# Mutating a nanobody against a phosphoesterase

The target is a phosphoesterase: MLLVAVSDSHDNIAAIKKLGDALRSRGVSLVIHAGDWVSPFTARFLREAVGEGVRVVGVWGNNEGERPYFLEVAKKFNVEIAGDAAELEVAGRKIAVYHGTSPVLLKALAESGLYDIVIYGHTHQAVIEKRGRTLVVNPGELCGCLTGRSSYALINVEKLEVDLIYLT

The starting nanobody, numbered sequentially rather than by an antibody scheme: QVQLVESGGGLVQAGGSLRLSCVVSGSLFGLIIYGWYRQAPGKQRELVAAILDPGGTFYVDSVKGRFTISKDNAKKTVYLQMNSLKPEDTADYFCNLAMLGFREEHVWGQGTQVTVSS

In silico complex, binder last:
Amino acid sequence: MLLVAVSDSHDNIAAIKKLGDALRSRGVSLVIHAGDWVSPFTARFLREAVGEGVRVVGVWGNNEGERPYFLEVAKKFNVEIAGDAAELEVAGRKIAVYHGTSPVLLKALAESGLYDIVIYGHTHQAVIEKRGRTLVVNPGELCGCLTGRSSYALINVEKLEVDLIYLT
Amino acid sequence: QVQLVESGGGLVQAGGSLRLSCVVSGSLFGLIIYGWYRQAPGKQRELVAAILDPGGTFYVDSVKGRFTISKDNAKKTVYLQMNSLKPEDTADYFCNLAMLGFREEHVWGQGTQVTVSS
Repeated sequence: MLLVAVSDSHDNIAAIKKLGDALRSRGVSLVIHAGDWVSPFTARFLREAVGEGVRVVGVWGNNEGERPYFLEVAKKFNVEIAGDAAELEVAGRKIAVYHGTSPVLLKALAESGLYDIVIYGHTHQAVIEKRGRTLVVNPGELCGCLTGRSSYALINVEKLEVDLIYLT
Repeated sequence: QVQLVESGGGLVQAGGSLRLSCVVSGSLFGLIIYGWYRQAPGKQRELVAAILDPGGTFYVDSVKGRFTISKDNAKKTVYLQMNSLKPEDTADYFCNLAMLGFREEHVWGQGTQVTVSS
């Protein structure tokens, strides 16, 4: 089962569209957005980019200013918003998603031993590491706005294998 | 309204033990992280130990093997067992509850003082 992780899209609709182009032939089942979408309309554009057959799950970052309206748009486009954190069980793997607004809470989640995969964002820095049994992934910034490089993570869930992929 | 009440602090000799308690009241939501933080004079408050509602634990390196965080759901109480105490452990200890739901909420207790004499 293939999962794509993204974060920190910051209203970069062109990057969302490039992501969709990159994913079209890959058989991706799940897209996780680790926060800092910013505008509600990015839920629509992410759905349109990845198509109807892909489950989309997101969390809040620290920059969503219109959350009630965001939830209306997300519902309309079948984008699941789990709030500040998500816990998923996918292909027998336990996954936590947290933007990382509190580095201390992120560290607690990542080092708790409860999860096979922890996905975060916030720092705009792509990171792939293991902490005990846990694969800890920051997919970097989809926006490319702080580092100049747009990225996402492609995760084989059963094998716990991760590729960091740059769109720019 | 969520409230936290700490107890169990005090004066103890180096090498001794104390057990801190944090009684939690109110309705909880989202992913719950219970934490013990400490603040020594002139220093910033730092996380010491955390326990997630599903049961996973985290400890900072300076307390691993000496401190144990636990919870009793029936008593709605979070504990910090502190063994082999050192003077460096002297601080105000604060219970924290982080609720990661549709909004991130933090609740703090008023703190309990631990003093470890040499």

All structures and binding outcomes here are computed predictions, not measurements.

## Trial 1: L52S

L52, in CDR2, rests against target L109, S112 and L114, where a helix gives way to a loop. The L52S variant is predicted to bind far more weakly than the starting design, which remains the running best.

The model finds no reliable placement for it. Serine is short and polar, and probably cannot cover the two target leucines.

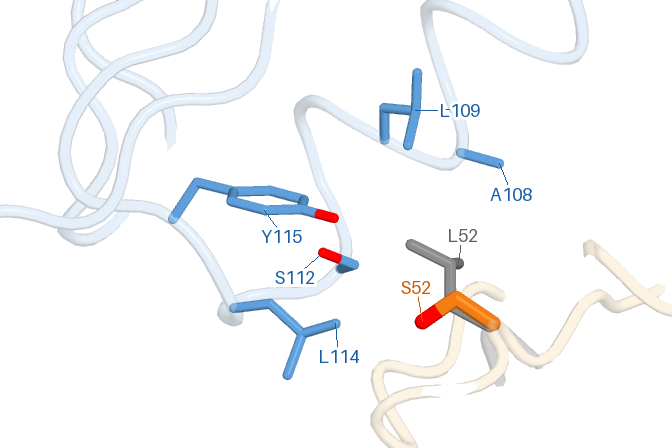
L52S laid onto the earlier design's pose, with the old side chain gray, the new one orange and target residues, including L109, S112 and L114, blue. Each close-up shows one of several predicted models, with close polar atoms joined by dashes; the description keeps to bonds found in a majority of the models.

## Trial 2: I33Y+L52M

I33 in CDR1 touches L105 and L109 on the target helix, and binder L52 shares the contact with L109. Taken as a pair, I33Y+L52M appears to disfavor predicted binding strongly.

No dependable complex emerges. Both replacements are largely nonpolar, so shape may be the trouble, though either mutation could be responsible.

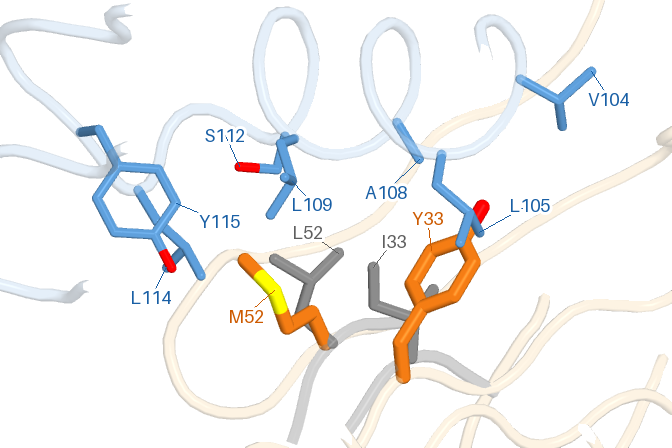
I33Y+L52M laid onto the earlier pose, near target L105, L109 and L114.

## Trial 3: L100V+G101R

In CDR3, L100 lies against target A85 and Y98, while G101 makes a backbone-to-backbone hydrogen bond with target D84. Predicted affinity for L100V+G101R is severely compromised.

The binding geometry is uncertain. Valine may lack leucine's reach, or arginine may resist a backbone conformation that comes easily to glycine.

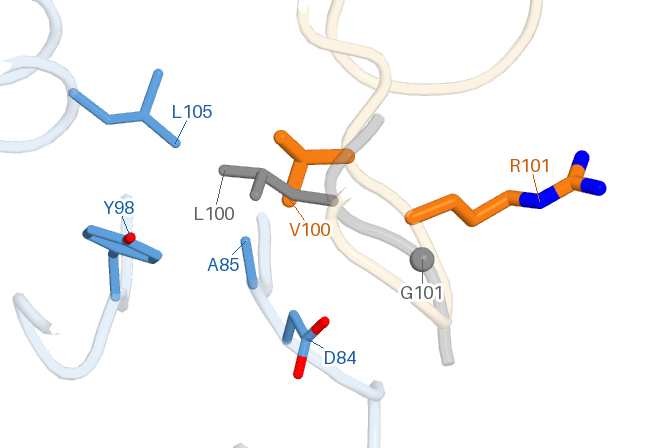
L100V+G101R beside target D84, A85 and Y98.

## Trial 4: G55I+L100Y

G55 in CDR2 only grazes target L114, whereas binder L100 sits against target A85 and Y98. Modelled binding of the G55I+L100Y variant is much weaker than that of the running best.

There is no trustworthy pose to inspect. Both mutations add bulk, so crowding at either site is plausible.

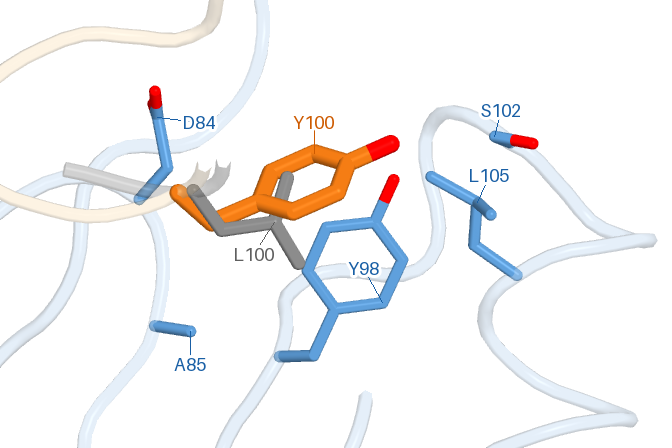
L100Y laid onto the earlier pose, near target D84, A85 and Y98.

## Trial 5: F58V+L100F

F58 in CDR2 spreads its ring over K107, A108 and E111 of the target helix, and binder L100 meets target A85 and Y98. Together, F58V+L100F appears to work heavily against binding in the model.

The variant cannot be placed with confidence. Valine could leave the helix uncovered, while a rigid ring may fit poorly in the space leucine occupied.

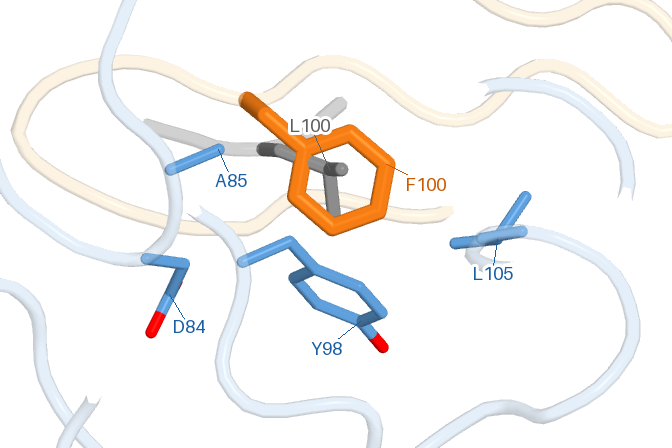
L100F with target A85, Y98 and L105.

## Trial 6: R103G+H106E

R103 in CDR3 has a backbone hydrogen bond with target D84, and H106, further along the loop, touches target L105. Expected affinity for R103G+H106E is greatly reduced.

No convincing pose results. Glycine might loosen the loop, and glutamate would bring a charge close to a hydrophobic side chain.

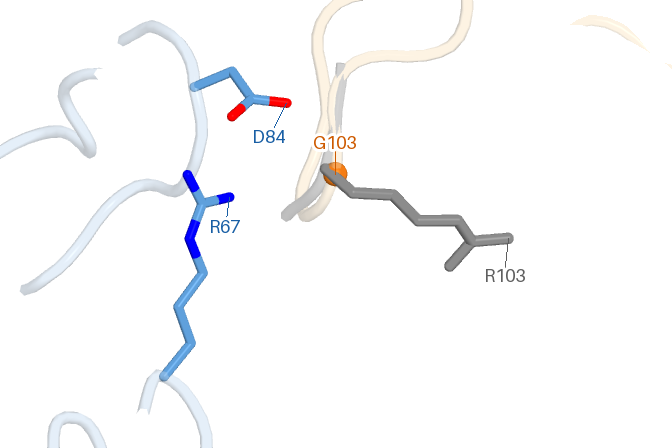
R103G near target R67 and D84.

## Trial 7: F29S+R103Y

F29 in CDR1 has no persistent target contact, and binder R103 offers only its backbone hydrogen bond to target D84. The F29S+R103Y variant is predicted to bind more strongly than the running best, and both mutations are carried forward.

Y103 keeps that bond and also leans on target R67, while binder T57 gains a backbone-to-backbone bond with target S112. An aromatic ring is a good partner for arginine's flat, charged end, which may explain the gain. S29 still makes no steady contact, but an indirect contribution cannot be excluded.

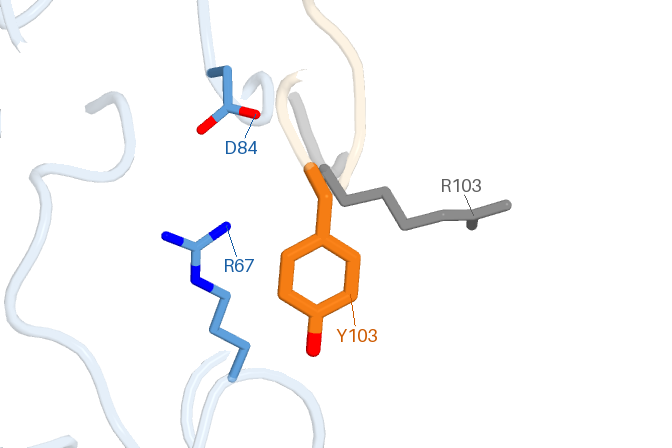
R103Y near target R67 and D84.

## Trial 8: F58Y+F102I

Binder F58 covers target K107, A108 and E111. F102 in CDR3 lies on target R67, P68 and L71, with backbone hydrogen bonds to W60 and R67. In combination, F58Y+F102I appears to disfavor predicted binding and is not kept.

Y58 retains the same partners. I102 keeps the hydrogen bonds but loses the packing, and framework L47 loses contact with target V104. The missing ring at 102 is the likelier cause, although the pair does not isolate it.

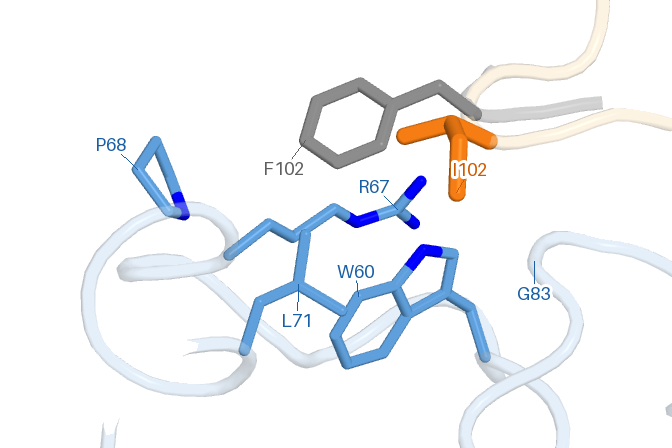
F102I among target W60, R67, P68 and L71.

## Trial 9: I33L+G56S

Binder I33 rests on target L105 and L109, and G56 in CDR2 brushes target S112 and L114. Computed affinity for I33L+G56S falls sharply.

The model settles on no clear arrangement. Leucine differs from isoleucine only in branching, so either that shape matters or position 56 may need glycine's small size and flexibility.

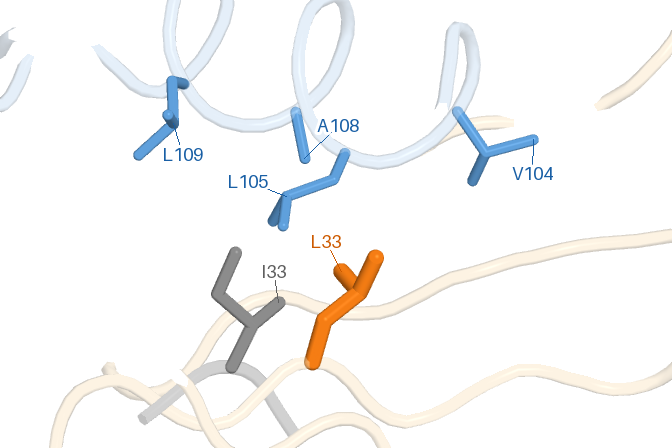
I33L facing target V104, L105, A108 and L109.

## Trial 10: L100V+G101A

Binder L100 contacts target A85 and Y98, and its neighbor G101 pairs with the backbone of target D84. Predicted binding of the L100V+G101A variant is far weaker than that of the running best.

Its pose is unresolved. Even a methyl group at 101 might disturb the pairing, but trial 3 also contains L100V, so valine alone could account for both results.

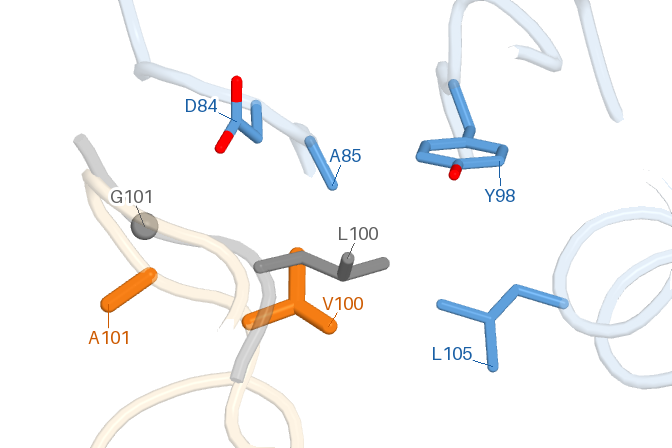
L100V+G101A beside target D84, A85 and Y98.

## Trial 11: I33Y+Y103H

Binder I33 touches target L105 and L109, while binder Y103 lies against target R67 and has a backbone bond to D84. Taken together, I33Y+Y103H appears very unfavorable for modelled binding.

No reliable contacts can be read. As in trial 2, tyrosine may be too large at 33, and histidine could also be a poorer partner for the target arginine.

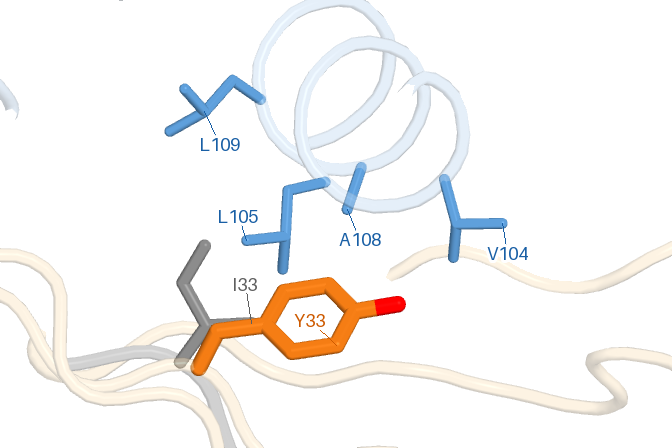
I33Y facing target L105, A108 and L109.

## Trial 12: G56D

Binder G56 makes only glancing contact with target S112 and L114, at the end of the helix. Predicted affinity for G56D is badly compromised.

This one mutation is enough to leave the model without a credible complex. A lightly touching glycine can still matter: there may be no room for a charged side chain, or CDR2 may need glycine to turn here.

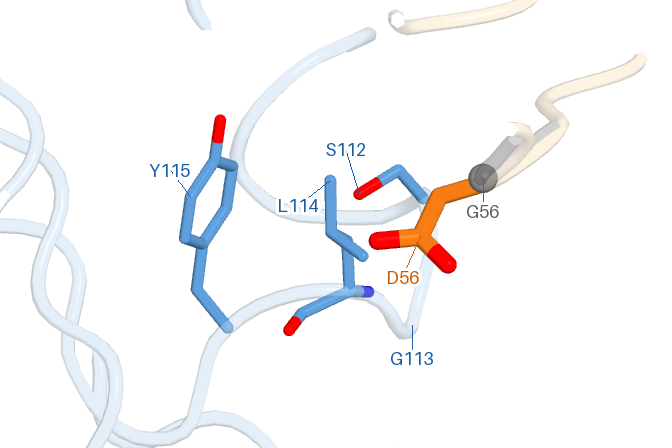
G56D laid onto the earlier pose, near target S112, G113, L114 and Y115.

## Trial 13: D53Q+E104T

D53 in CDR2 has no lasting target contact. E104 in CDR3 makes a backbone hydrogen bond to target D84 and another hydrogen bond to target Y98. The D53Q+E104T variant is expected to bind more strongly than the running best, and replaces it.

T104 keeps the backbone bond and exchanges the Y98 bond for one with D84, while Q53 remains without a steady partner. A short hydroxyl side chain plausibly suits the acidic D84 better than another carboxylate does. Both mutations remove a negative charge, however, and either may contribute.

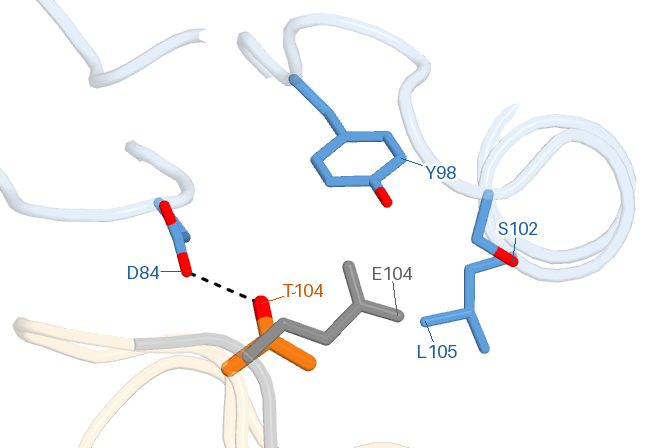
E104T with target D84, Y98, S102 and L105.

## Trial 14: G56F+A98L

Binder G56 skims target S112 and L114, and A98 in CDR3 meets target L105. As a pair, G56F+A98L appears to disfavor computed binding by a wide margin.

The variant has no well-defined pose. The result fits a need for glycine at 56, though leucine at 98 could also crowd the helix.

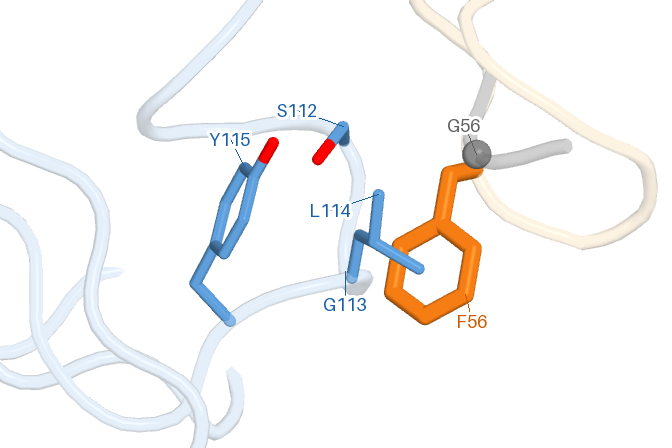
G56F laid onto the earlier pose, near target S112, L114 and Y115.

## Trial 15: F58Y+L100R

Binder F58 lies over target K107, A108 and E111, and binder L100 occupies the patch around target A85 and Y98. Modelled affinity for F58Y+L100R is much lower.

No pose is dependable. Although target D84 is close, arginine may be poorly accommodated where leucine makes nonpolar contacts. The share due to Y58 is unknown.

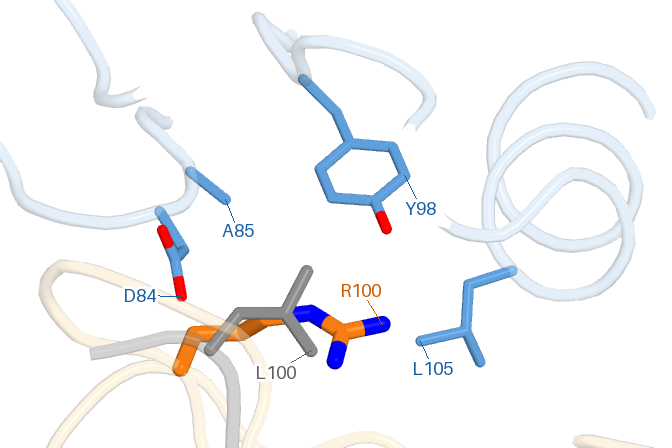
L100R laid onto the earlier pose, beside target D84, A85 and Y98.

## Trial 16: T57S

In the running best, T57 of CDR2 only just reaches target E111 and S112. The T57S variant is predicted to bind more strongly, and becomes the running best.

S57 forms a backbone-to-backbone hydrogen bond with target S112. Nearby, binder Q53 gains contact with target L114 as P54 loses it, and binder L52 comes away from target L109 and S112. Threonine makes the same bond in trial 7, so removing its methyl group probably just helps the loop settle into that geometry.

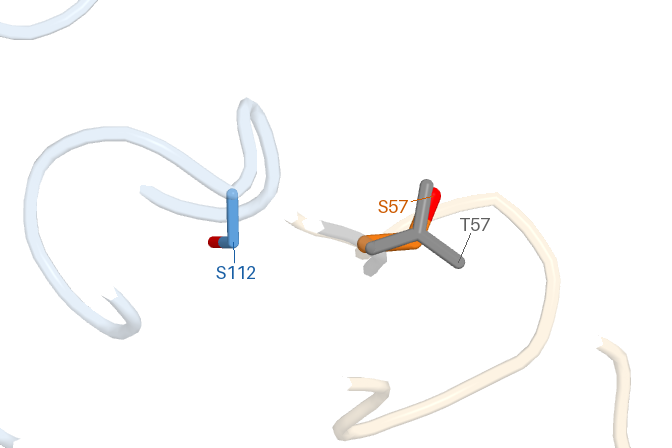
T57S next to target S112.

## Trial 17: F58V

The ring of binder F58 spans target K107, A108 and E111. Taken on its own, F58V appears to disfavor predicted binding strongly.

V58 still touches A108 and E111 but no longer reaches K107. Binder S57 loses its bond to target S112, and binder L31 and L52 lose target A85 and Y115, respectively. New contacts, from binder I33 and L52 to target A108 and from L52 to S112, do not compensate. The ring seems both to cover the helix and to hold CDR2 in register.

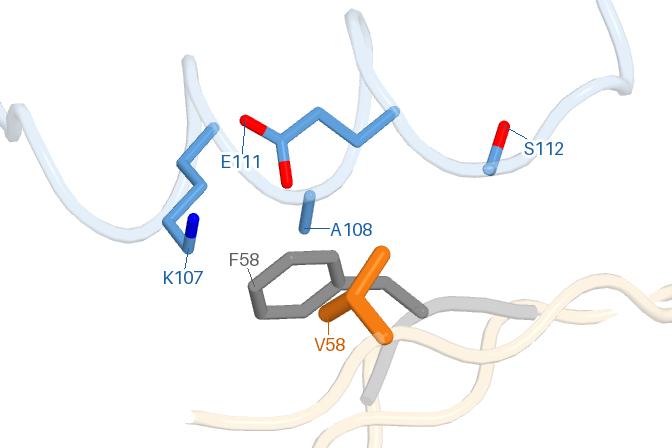
F58V against target K107, A108, E111 and S112.

## Trial 18: F58Y+A98L

Both positions face the same target helix, F58 at K107, A108 and E111, and A98 at L105. Predicted affinity for F58Y+A98L is severely compromised, so the running best stands.

Both new side chains keep those partners. Binder L31, however, loses target A85 and L109, and binder L52 exchanges target Y115 for A108. The larger leucine may wedge the surfaces apart, though the tyrosine hydroxyl could contribute.

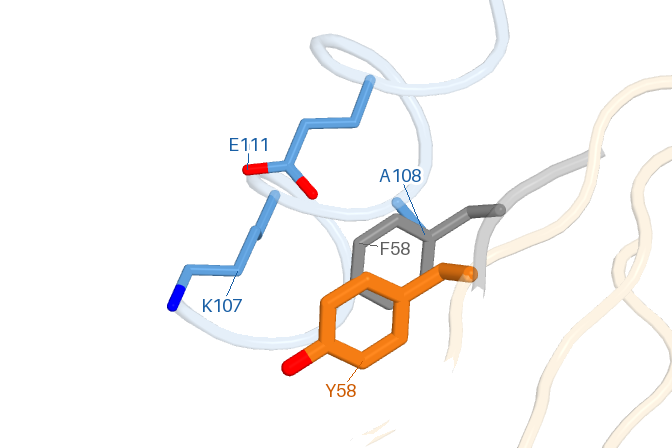
F58Y against target K107, A108 and E111.

## The final design: F29S+D53Q+T57S+R103Y+E104T

The overall best comes from trial 16. It is predicted to bind far better than the starting design, with a confidently modelled interface.

Its sequence: QVQLVESGGGLVQAGGSLRLSCVVSGSLSGLIIYGWYRQAPGKQRELVAAILQPGGSFYVDSVKGRFTISKDNAKKTVYLQMNSLKPEDTADYFCNLAMLGFYTEHVWGQGTQVTVSS

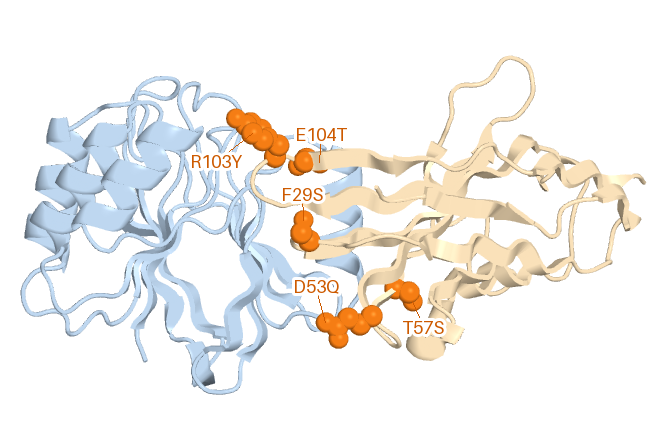
The whole final complex, with the target pale blue, the binder pale orange and the side chains that differ from the start as orange spheres.

## What this target wants from a binder

Along the target's V104 to Y115 stretch, the predictions favor closely fitted hydrophobic side chains: binder L31, I33, L47, L52, F58 and A98. The clearest evidence is for leucine at 52 and phenylalanine at 58, where single changes to serine and valine, respectively, are very costly. Around target S112, CDR2 does best with glycine at 56 and serine at 57, whose backbone bonds to the target's.

At the target's D84 loop, the predictions favor a CDR3 with leucine at 100, glycine at 101 for backbone pairing, and a small hydrogen-bonding threonine at 104. Aromatic rings at binder 102 and 103 appear to suit the surface around target R67. These preferences come from paired mutations and are less certain, as are the contributions of binder S29 and Q53.

The predictions argue against aspartate at binder 56 and, on paired evidence, against other side chains there, reshaping 33 or 100, enlarging 98 or 101, and adding a hydroxyl at 58. The predicted gains come from keeping the hydrophobic contact residues and adjusting their neighbors.